# Review of an antibody Fv designed against thioredoxin

Target, thioredoxin: MIVELKDDSLQQLISEEKNVVVQFSAGWCGNCRVMKPKFKKLASETENLKFVLVDAEKFPESRKMANVDNLPTFATFKNGELVNQVQTNKFELLKDLVNEVASN

Starting Fv, with heavy (HC) and light (LC) chains each numbered sequentially: VH: EVQLVQSGAEVKKPGESLKISCKGSGYDFLLEWVGWVRQMPGKGLEWMGYIFPVDSETRYSEKFKVQVTISADKSISTAYLQWSSLKASDTAMYYCARFLGFGSDDDEEYVWGQGTLVTVSS VL: DIVMTQTPLSLSVTPGQPASISCRSSQSLLDSNGYSTFHWYLQKPGQSPQLLIYEVSNRASGVPDRFSGSGSGTDFTLKISRVEAEDVGVYYCMQALWGIETFGQGTKVEIK

This is the structural model for those sequences.
């Protein structure tokens, strides 16, 4: 369902799961706070996807799995590979990203 | 219908403890941030901090982070603002607010509680 | 900490006349996507605050079109094209891009 990453192990998690959606965040990030409820709402409504919260400042190797220039960044992974990403505070764009990876 | 209902007005003396409440209904309380805003008499609005009830993540304004405790009871959909030792300068109106965040989608609404007046005097 | 500075702090307006309120932030509110998480609230006498304008220029549901917001970066403006008696109260700008949200000092609008 949803996982808050506790160590710098995103690469291993992605290799073990078919479909993964990640929110890259940090505590100072206002838009990350805005998007957390939306991310968890989608996790509760979406089956067969692993939703992962990653602190992009604590976990630099995990951050490297996507192009994380700004926060929040949402990234999708399928079969260990980065599929798409978006940097947004808009729920509709996050929904589009999730639906894309869920439907493939 | 979405509602935030706050506990009633309080009259206290300096040094006493206080815990005021904000009960949410009509939405998924656990998955929405609840924040607290102070308004001192005749003054503007000051954001104190907020909590995400499902995991109890809290953030405080630096001004308030050692002065109050923000908490939630998930079983009764209630957030709290708490002082261990009130000062006269804590006299103010306190609002709770549910917010989805700023820049939110069209189907999200801001909801404010009715306010709790706290008076601290000798 | 980001400081939000409103000018003027009070306005006394003849009914039907325009009003304009400025808000300046101590640092840019432009995010990496070109949006600003900057909002206006109105607190009518004896009431809780209510959202008026979100993300600089979007009117909240039920807000009349005589209210408009504009600006970018550090300088933002709320305009009321024709002030009505029901528009009295205190107007607050607020940023939510950085850290804990911060309000401006408020602008009290009264009818003359």
């Amino acid at each position: 369902m949803i996982v808050e990453l506790k160590d710098d192990s995103l690469q291993q998690l992605i290799s073990e799961e078919k479909n993964v959606v990640v929110q890259f965040s940090a505590g100072w990030c206002g838009n990350c706070r805005v998007m957390k409820p939306k991310f968890k709402k989608l996790a509760s409504e979406t089956e067969n996807l692993k939703f992962v919260l990653v602190d992009a400042e604590k976990f630099p190797e995990s951050r490297k799995m996507a192009n994380v220039d700004n926060l929040p960044t949402f990234a999708t992974f399928k079969n260990g590979e980065l599929v798409n990403q978006v940097q947004t505070n808009k729920f509709e764009l996050l929904k589009d990203l999730v639906n894309e990876v869920a439907s493939n | 219908e979405v509602q935030l209902v706050q506990s009633g007005a309080e009259v206290k003396k300096p040094g006493e403890s206080l815990k005021i409440s904000c009960k949410g209904s009509g939405y998924d309380f656990l998955l929405e941030w609840v924040g607290w805003v102070r308004q001192m008499p005749g003054k503007g609005l000051e954001w104190m901090g907020y909590i995400f009830p499902v995991d109890s993540e809290t953030r405080y304004s630096e001004k308030f982070k050692v002065q109050v405790t923000i908490s939630a009871d998930k079983s009764i959909s209630t957030a709290y603002l708490q002082w261990s030792s009130l000062k006269a300068s804590d006299t103010a109106m306190y609002y709770c607010a549910r917010f989805l965040g700023f820049g939110s989608d069209d189907d999200e609404e801001y909801v404010w509680g009715q306010g709790t007046l706290v008076t601290v005097s000798s | 900490d980001i400081v939000m500075t409103q000018t003027p702090l009070s306005l006394s307006v003849t009914p039907g006349q325009p009003a304009s309120i400025s808000c300046r932030s101590s640092q840019s509110l432009l995010d990496s996507n070109g949006y600003s998480t900057f909002h206006w609230y109105l607190q009518k006498p004896g009431q809780s605050p209510q959202l008026l304008i979100y993300e600089v220029s979007n009117r909240a549901s039920g807000v009349p079109d005589r209210f408009s917001g504009s600006g970018s970066g550090t300088d933002f403006t709320l305009k009321i094209s024709r002030v009505e008696a029901e528009d009295v109260g205190v107007y607050y700008c607020m940023q939510a891009l950085w850290g804990i949200e911060t309000f401006g000092q408020g602008t009290k609008v009264e009818i003359k």

All structures and outcomes here come from computational predictions of the interface, not from measurement.

1. The first variant is HC Y50F/F52H/R59E. In the starting design, HC Y50 lies against target R33 and hydrogen-bonds to it, HC F52 covers target K36, P37 and K40, and HC R59 rests on target G27. Computed binding goes down sharply. No reliable pose emerges, but losing the tyrosine hydroxyl and part of the nonpolar cover over target P37 may both contribute.

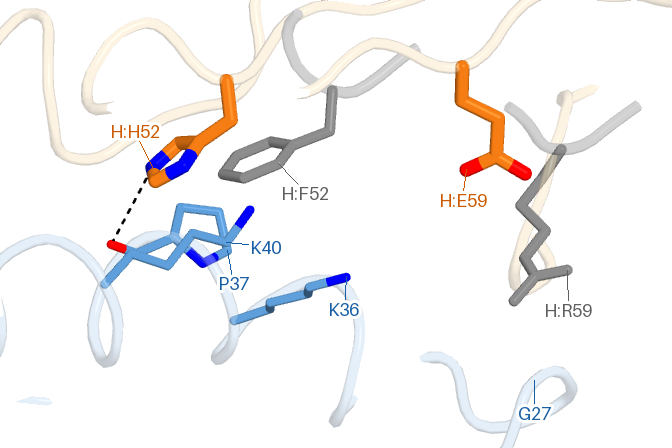
HC F52H/R59E beside target G27, K36, P37 and K40, with old side chains gray, new ones orange and target residues blue. The close-ups each come from a single predicted structure, whose polar contacts are dashed; some don't hold up in repeat predictions, and the text doesn't count them.

2. HC V54W/G103E and LC D31L replace residues that only brush the target, at K40, at N89 and K90, and at N31, respectively. The variant is predicted to bind more weakly. HC W54 meets target I2 and K40, while the other replacements make glancing contacts. HC D55 loses its salt bridge to target K40, and LC S32 its packing against target N70. The bulky indole may disturb more than it adds.

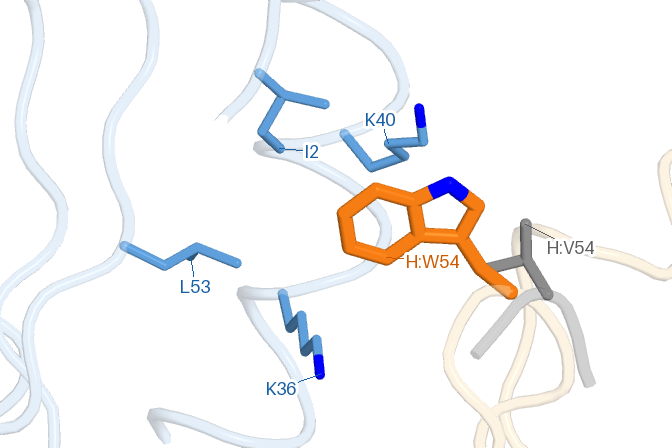
HC V54W with target I2, K36, K40 and L53.

3. Next comes HC L31S with LC E55M/E101G. HC L31 leans on target K40, while LC E55 and E101 form salt bridges with target K90 and R33, respectively. The modelled interface deteriorates severely, leaving the Fv's placement uncertain. Removing two acidic partners of basic target residues is a plausible cause, though the leucine's share cannot be separated.

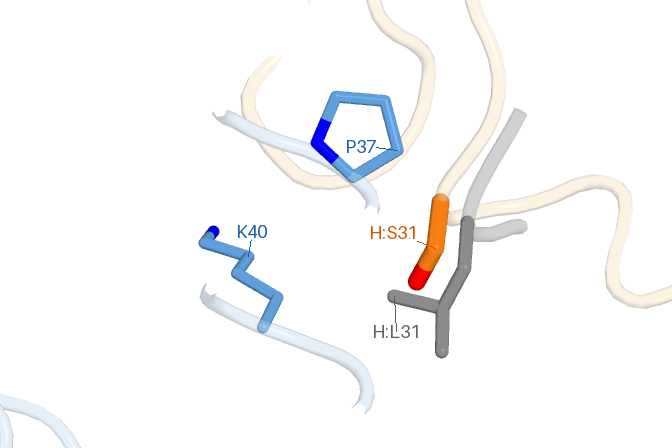
HC L31S near target P37 and K40, with the variant laid onto the earlier pose.

4. HC Y50R/F52Y and LC D31K change the aromatics lying against target R33 and the K36, P37 and K40 patch, plus an aspartate grazing target N31. The set is predicted to impair binding greatly, and gives no dependable contacts. The new arginine is probably repelled by target R33, and the added lysine may also suit this basic surface poorly.

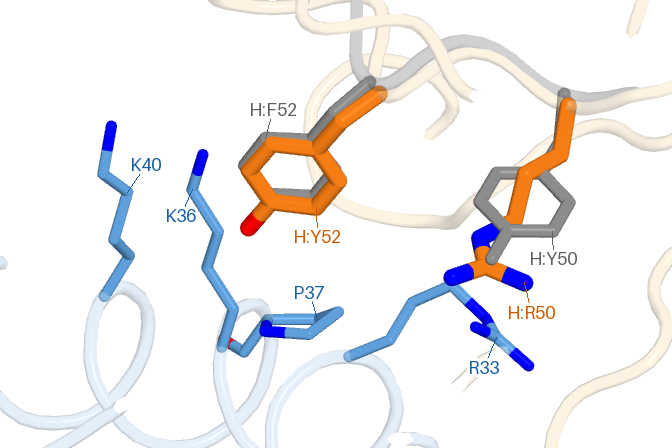
HC Y50R/F52Y with target R33, K36, P37 and K40, the variant superimposed on the earlier pose.

5. HC F52R and LC G99K/E101R replace the ring over target P37, a glycine whose backbone bonds to that of target W28, and the glutamate paired with target R33. Computed binding drops steeply, with no clear docking arrangement. Charge repulsion is the likely reason: three basic side chains arrive at a site rich in lysine and arginine, one in place of a salt-bridging acid.

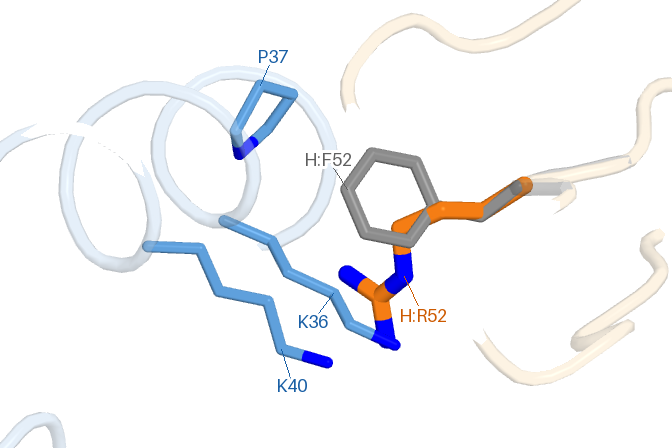
HC F52R beside target K36, P37 and K40, with the variant placed on the earlier pose.

6. HC W33D/F102V is combined with LC E55Y. HC W33 sits against target R33 and P37 and hydrogen-bonds to the R33 backbone, HC F102 skims target V34, and LC E55 pairs with target K90. The substitutions are predicted to destabilize the complex greatly. No trustworthy pose results, but aspartate, despite its complementary charge, probably cannot replace the indole's broad face and hydrogen-bond donor. Removing the LC acid may add to the cost.

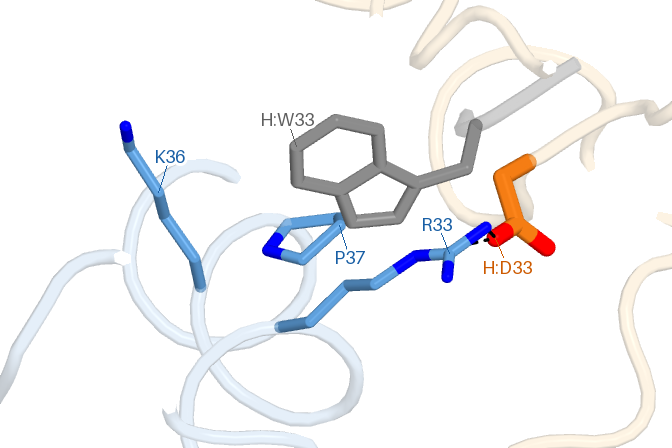
HC W33D with target R33, K36 and P37.

7. LC A96S/W98K/G99L alters CDR-L3, where the alanine lightly contacts target G30 and R33, the tryptophan rests on target W28, and the glycine bonds to that residue's backbone. The modelled interface improves, and this variant replaces the starting design as the incumbent. LC L99 keeps the backbone bond and adds packing against target W28, C29, G30 and R33. LC K98 still lies on target W28, and LC S96 remains marginal. Elsewhere, LC Y35 engages target T88 and N89, while LC N33 loses its bond to target Q87. The leucine plausibly fills space that glycine left empty, although its effect is not isolated.

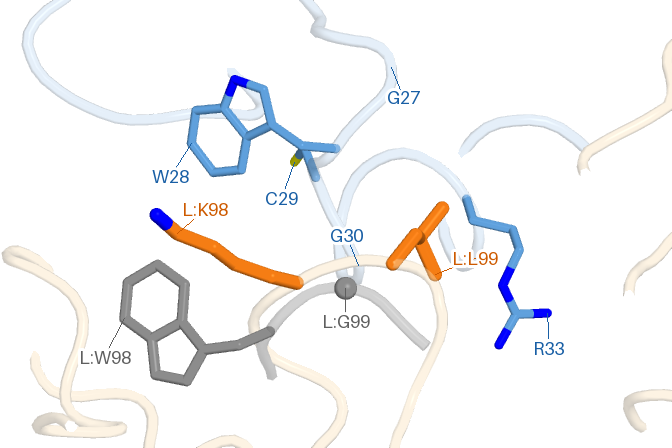
LC W98K/G99L with target G27, W28, C29, G30 and R33.

8. In HC L100P/Y110F with LC K98V, the leucine has no persistent target contact, the tyrosine just reaches target R33, and the lysine lies along target W28. Computed binding is essentially unchanged, so the incumbent stays. Neither new HC residue holds a contact, LC V98 only grazes target W28, and contacts from HC R59 to target G27 and LC Y35 to target T88 disappear. The contacts do not explain why these losses cost so little.

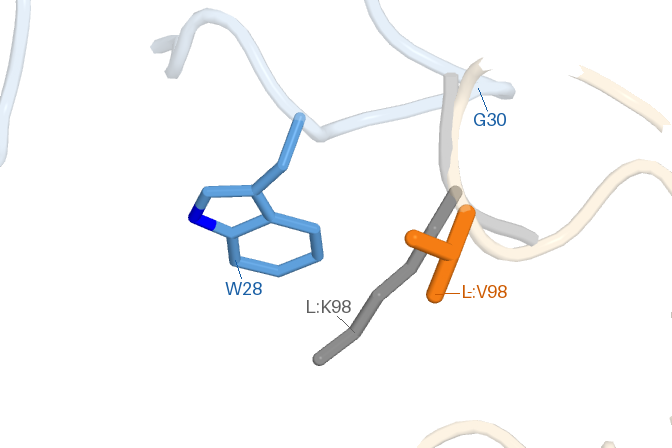
LC K98V beside target W28 and G30.

9. HC V54D/F99L/G103D replaces a valine brushing target K40, a phenylalanine brushing target R33, and a glycine with no consistent partner. The variant is predicted to bind more tightly and becomes the incumbent. HC D54 and D103 form salt bridges with target K40 and K38, respectively, and HC L99 settles against target R33. LC N33 trades packing on target Q87 for its earlier hydrogen bond, while LC S32 and Y35 lose their hydrogen bonds. Better charge pairing is a likely explanation, and fits the different result with tryptophan at HC 54, but the three substitutions share the credit.

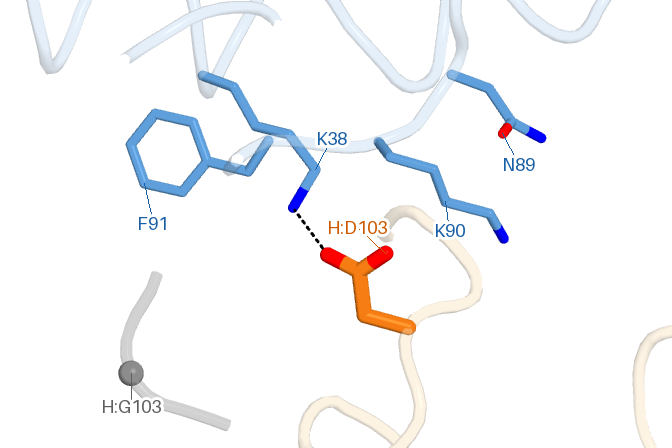
HC G103D with target K38, N89, K90 and F91, the old binder laid onto the new pose.

10. HC E57D/S104D/D107E shortens the acid paired with target K36 and changes two CDR-H3 residues without lasting contacts. The modelled interface holds about level, and the substitutions are not kept. HC D57 preserves the salt bridge, HC E107 stays unengaged, and HC D104 approaches the like charge of target E92. HC F102 loses a backbone hydrogen bond to target K90. Extra negative charge seems to offer little without a basic partner.

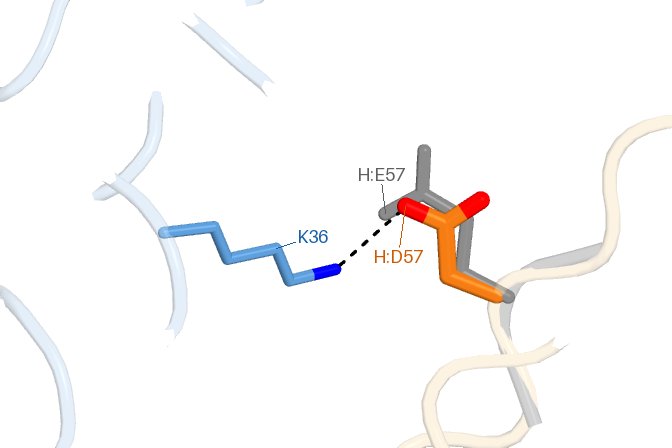
HC E57D next to target K36.

11. HC G101N comes with LC D31E/L99G. HC G101 lightly touches target V34 and K38, LC D31 now hydrogen-bonds to target N31, and LC L99 covers target W28 through G30 and R33. Computed binding goes far down. LC E31 keeps its bond and HC N101 grazes target K38, but LC G99 loses both the close packing and the backbone bond. Hydrogen bonds to target K90 and Q87 also vanish, though one to N70 returns. This supports a role for the leucine without clearing the other substitutions.

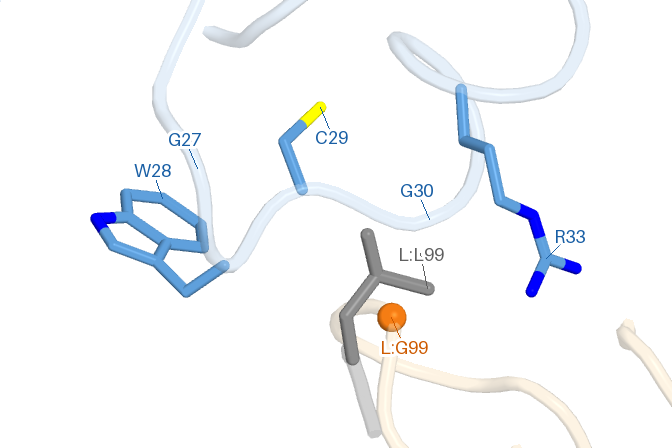
LC L99G with target G27, W28, C29, G30 and R33.

12. HC F52A and LC S32E/E101Q affect the ring spanning target K36, P37 and K40, a serine against target N70, and the salt bridge to target R33. The variant is predicted to bind much more weakly, and its pose is unresolved. Alanine presumably leaves the patch uncovered, while glutamine keeps the glutamate's size without its charge. The effect of enlarging the serine is unknown.

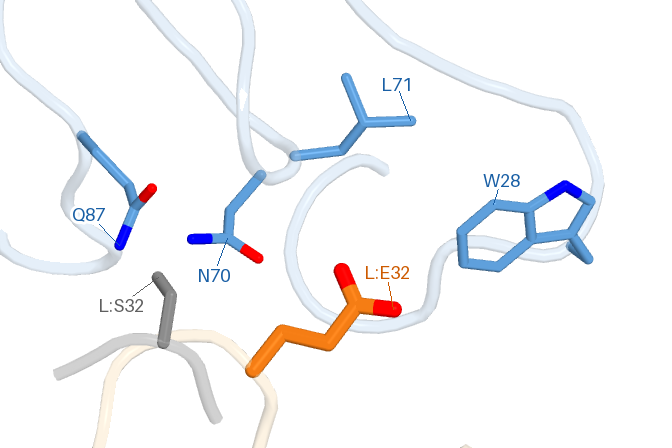
LC S32E among target W28, N70, L71 and Q87.

13. HC D55N and LC D31E/E55R change three acids. HC D55 bridges target K36 and K40 while sitting near target E4, LC D31 bonds to target N31, and LC E55 engages target N89 and K90. The modelled interface deteriorates greatly. HC N55 hydrogen-bonds to target E4 but forms no salt bridges, LC R55 finds no steady partner, and LC E31 retains its bond. Hydrogen bonds to target K90 and Q87 are again lost. The missing lysine pairings apparently outweigh any relief of repulsion near target E4.

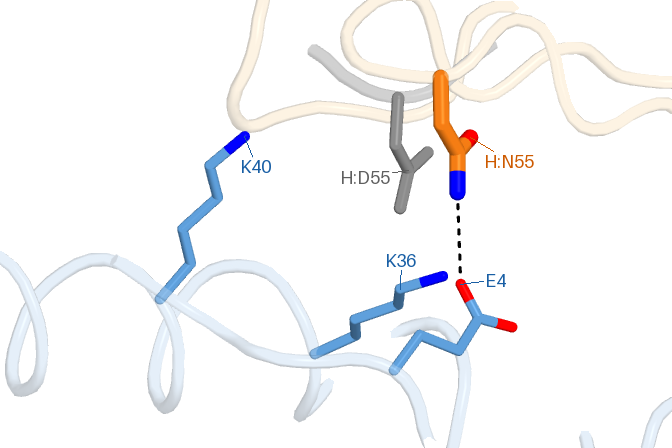
HC D55N with target E4, K36 and K40.

14. HC D55T/G101I and LC L99K replace the acid between target K36 and K40, the glycine near target V34 and K38, and the leucine on the target's W28 loop. Together they are predicted to destabilize the complex severely. Without a credible pose the cause is uncertain, but an acid is gone, isoleucine may crowd CDR-H3, and the lysine would sit near target R33.

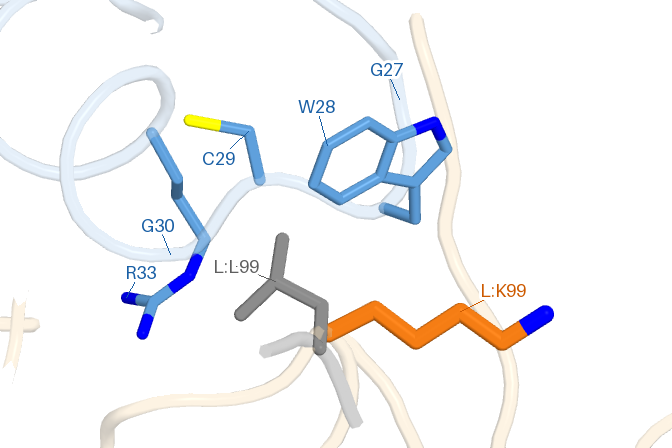
LC L99K with target G27, W28, C29, G30 and R33.

15. LC T37Y/S96E/L97S changes a threonine skimming target N31, a serine skimming target G30 and N31, and a leucine bonded backbone to backbone with target G30. Computed binding falls a long way, and the incumbent stands. LC Y37 gains hydrogen bonds to target N31 and N89, and LC E96 a salt bridge to target R33. However, LC S97 loses the backbone bond, HC L99 no longer packs against target R33, and bonds to target K90 and Q87 disappear. The larger side chains may win their contacts by unseating their neighbours.

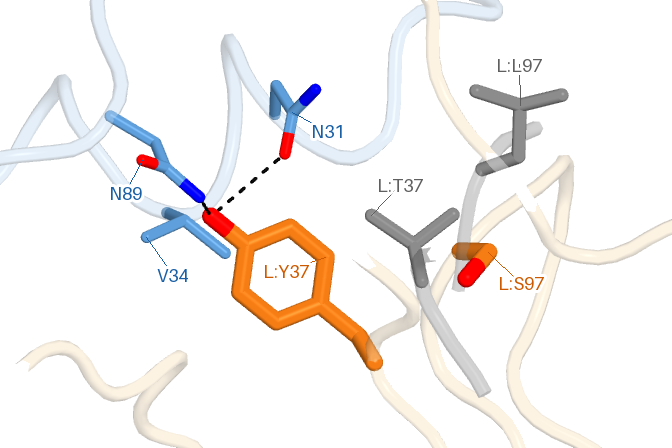
LC T37Y/L97S with target N31, V34 and N89.

The best design is variant 9, carrying HC V54D/F99L/G103D and LC A96S/W98K/G99L. It is predicted to bind far more tightly than the starting Fv, with a confidently modelled interface.

Final sequence: VH: EVQLVQSGAEVKKPGESLKISCKGSGYDFLLEWVGWVRQMPGKGLEWMGYIFPDDSETRYSEKFKVQVTISADKSISTAYLQWSSLKASDTAMYYCARLLGFDSDDDEEYVWGQGTLVTVSS VL: DIVMTQTPLSLSVTPGQPASISCRSSQSLLDSNGYSTFHWYLQKPGQSPQLLIYEVSNRASGVPDRFSGSGSGTDFTLKISRVEAEDVGVYYCMQSLKLIETFGQGTKVEIK

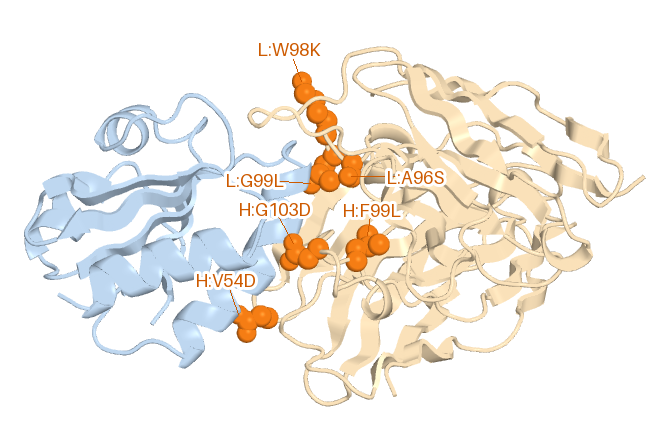
The final complex, with the target pale blue, the binder pale orange and side chains that differ from the start as orange spheres.

The predictions favor acids placed directly against the target's basic residues: HC D54, D55 and E57 at K36 and K40, HC D103 and D106 at K38, LC E101 at R33, and LC E55 at K90. They also favor aromatics at HC 33, 50 and 52 and leucine at HC 99, covering the target helix from R33 to K40. On the target's W28 to G30 stretch, they favor leucine at LC 99 and intact backbone bonds from LC 97 and 99. LC 98 appears more tolerant, and HC 57 accepts either acid.

The changes to avoid are shrinking the central aromatics, neutralizing or reversing paired acids, placing positive charge near target R33, and adding bulk that displaces existing contacts. Because every variant combines substitutions, these preferences for individual positions remain inferences.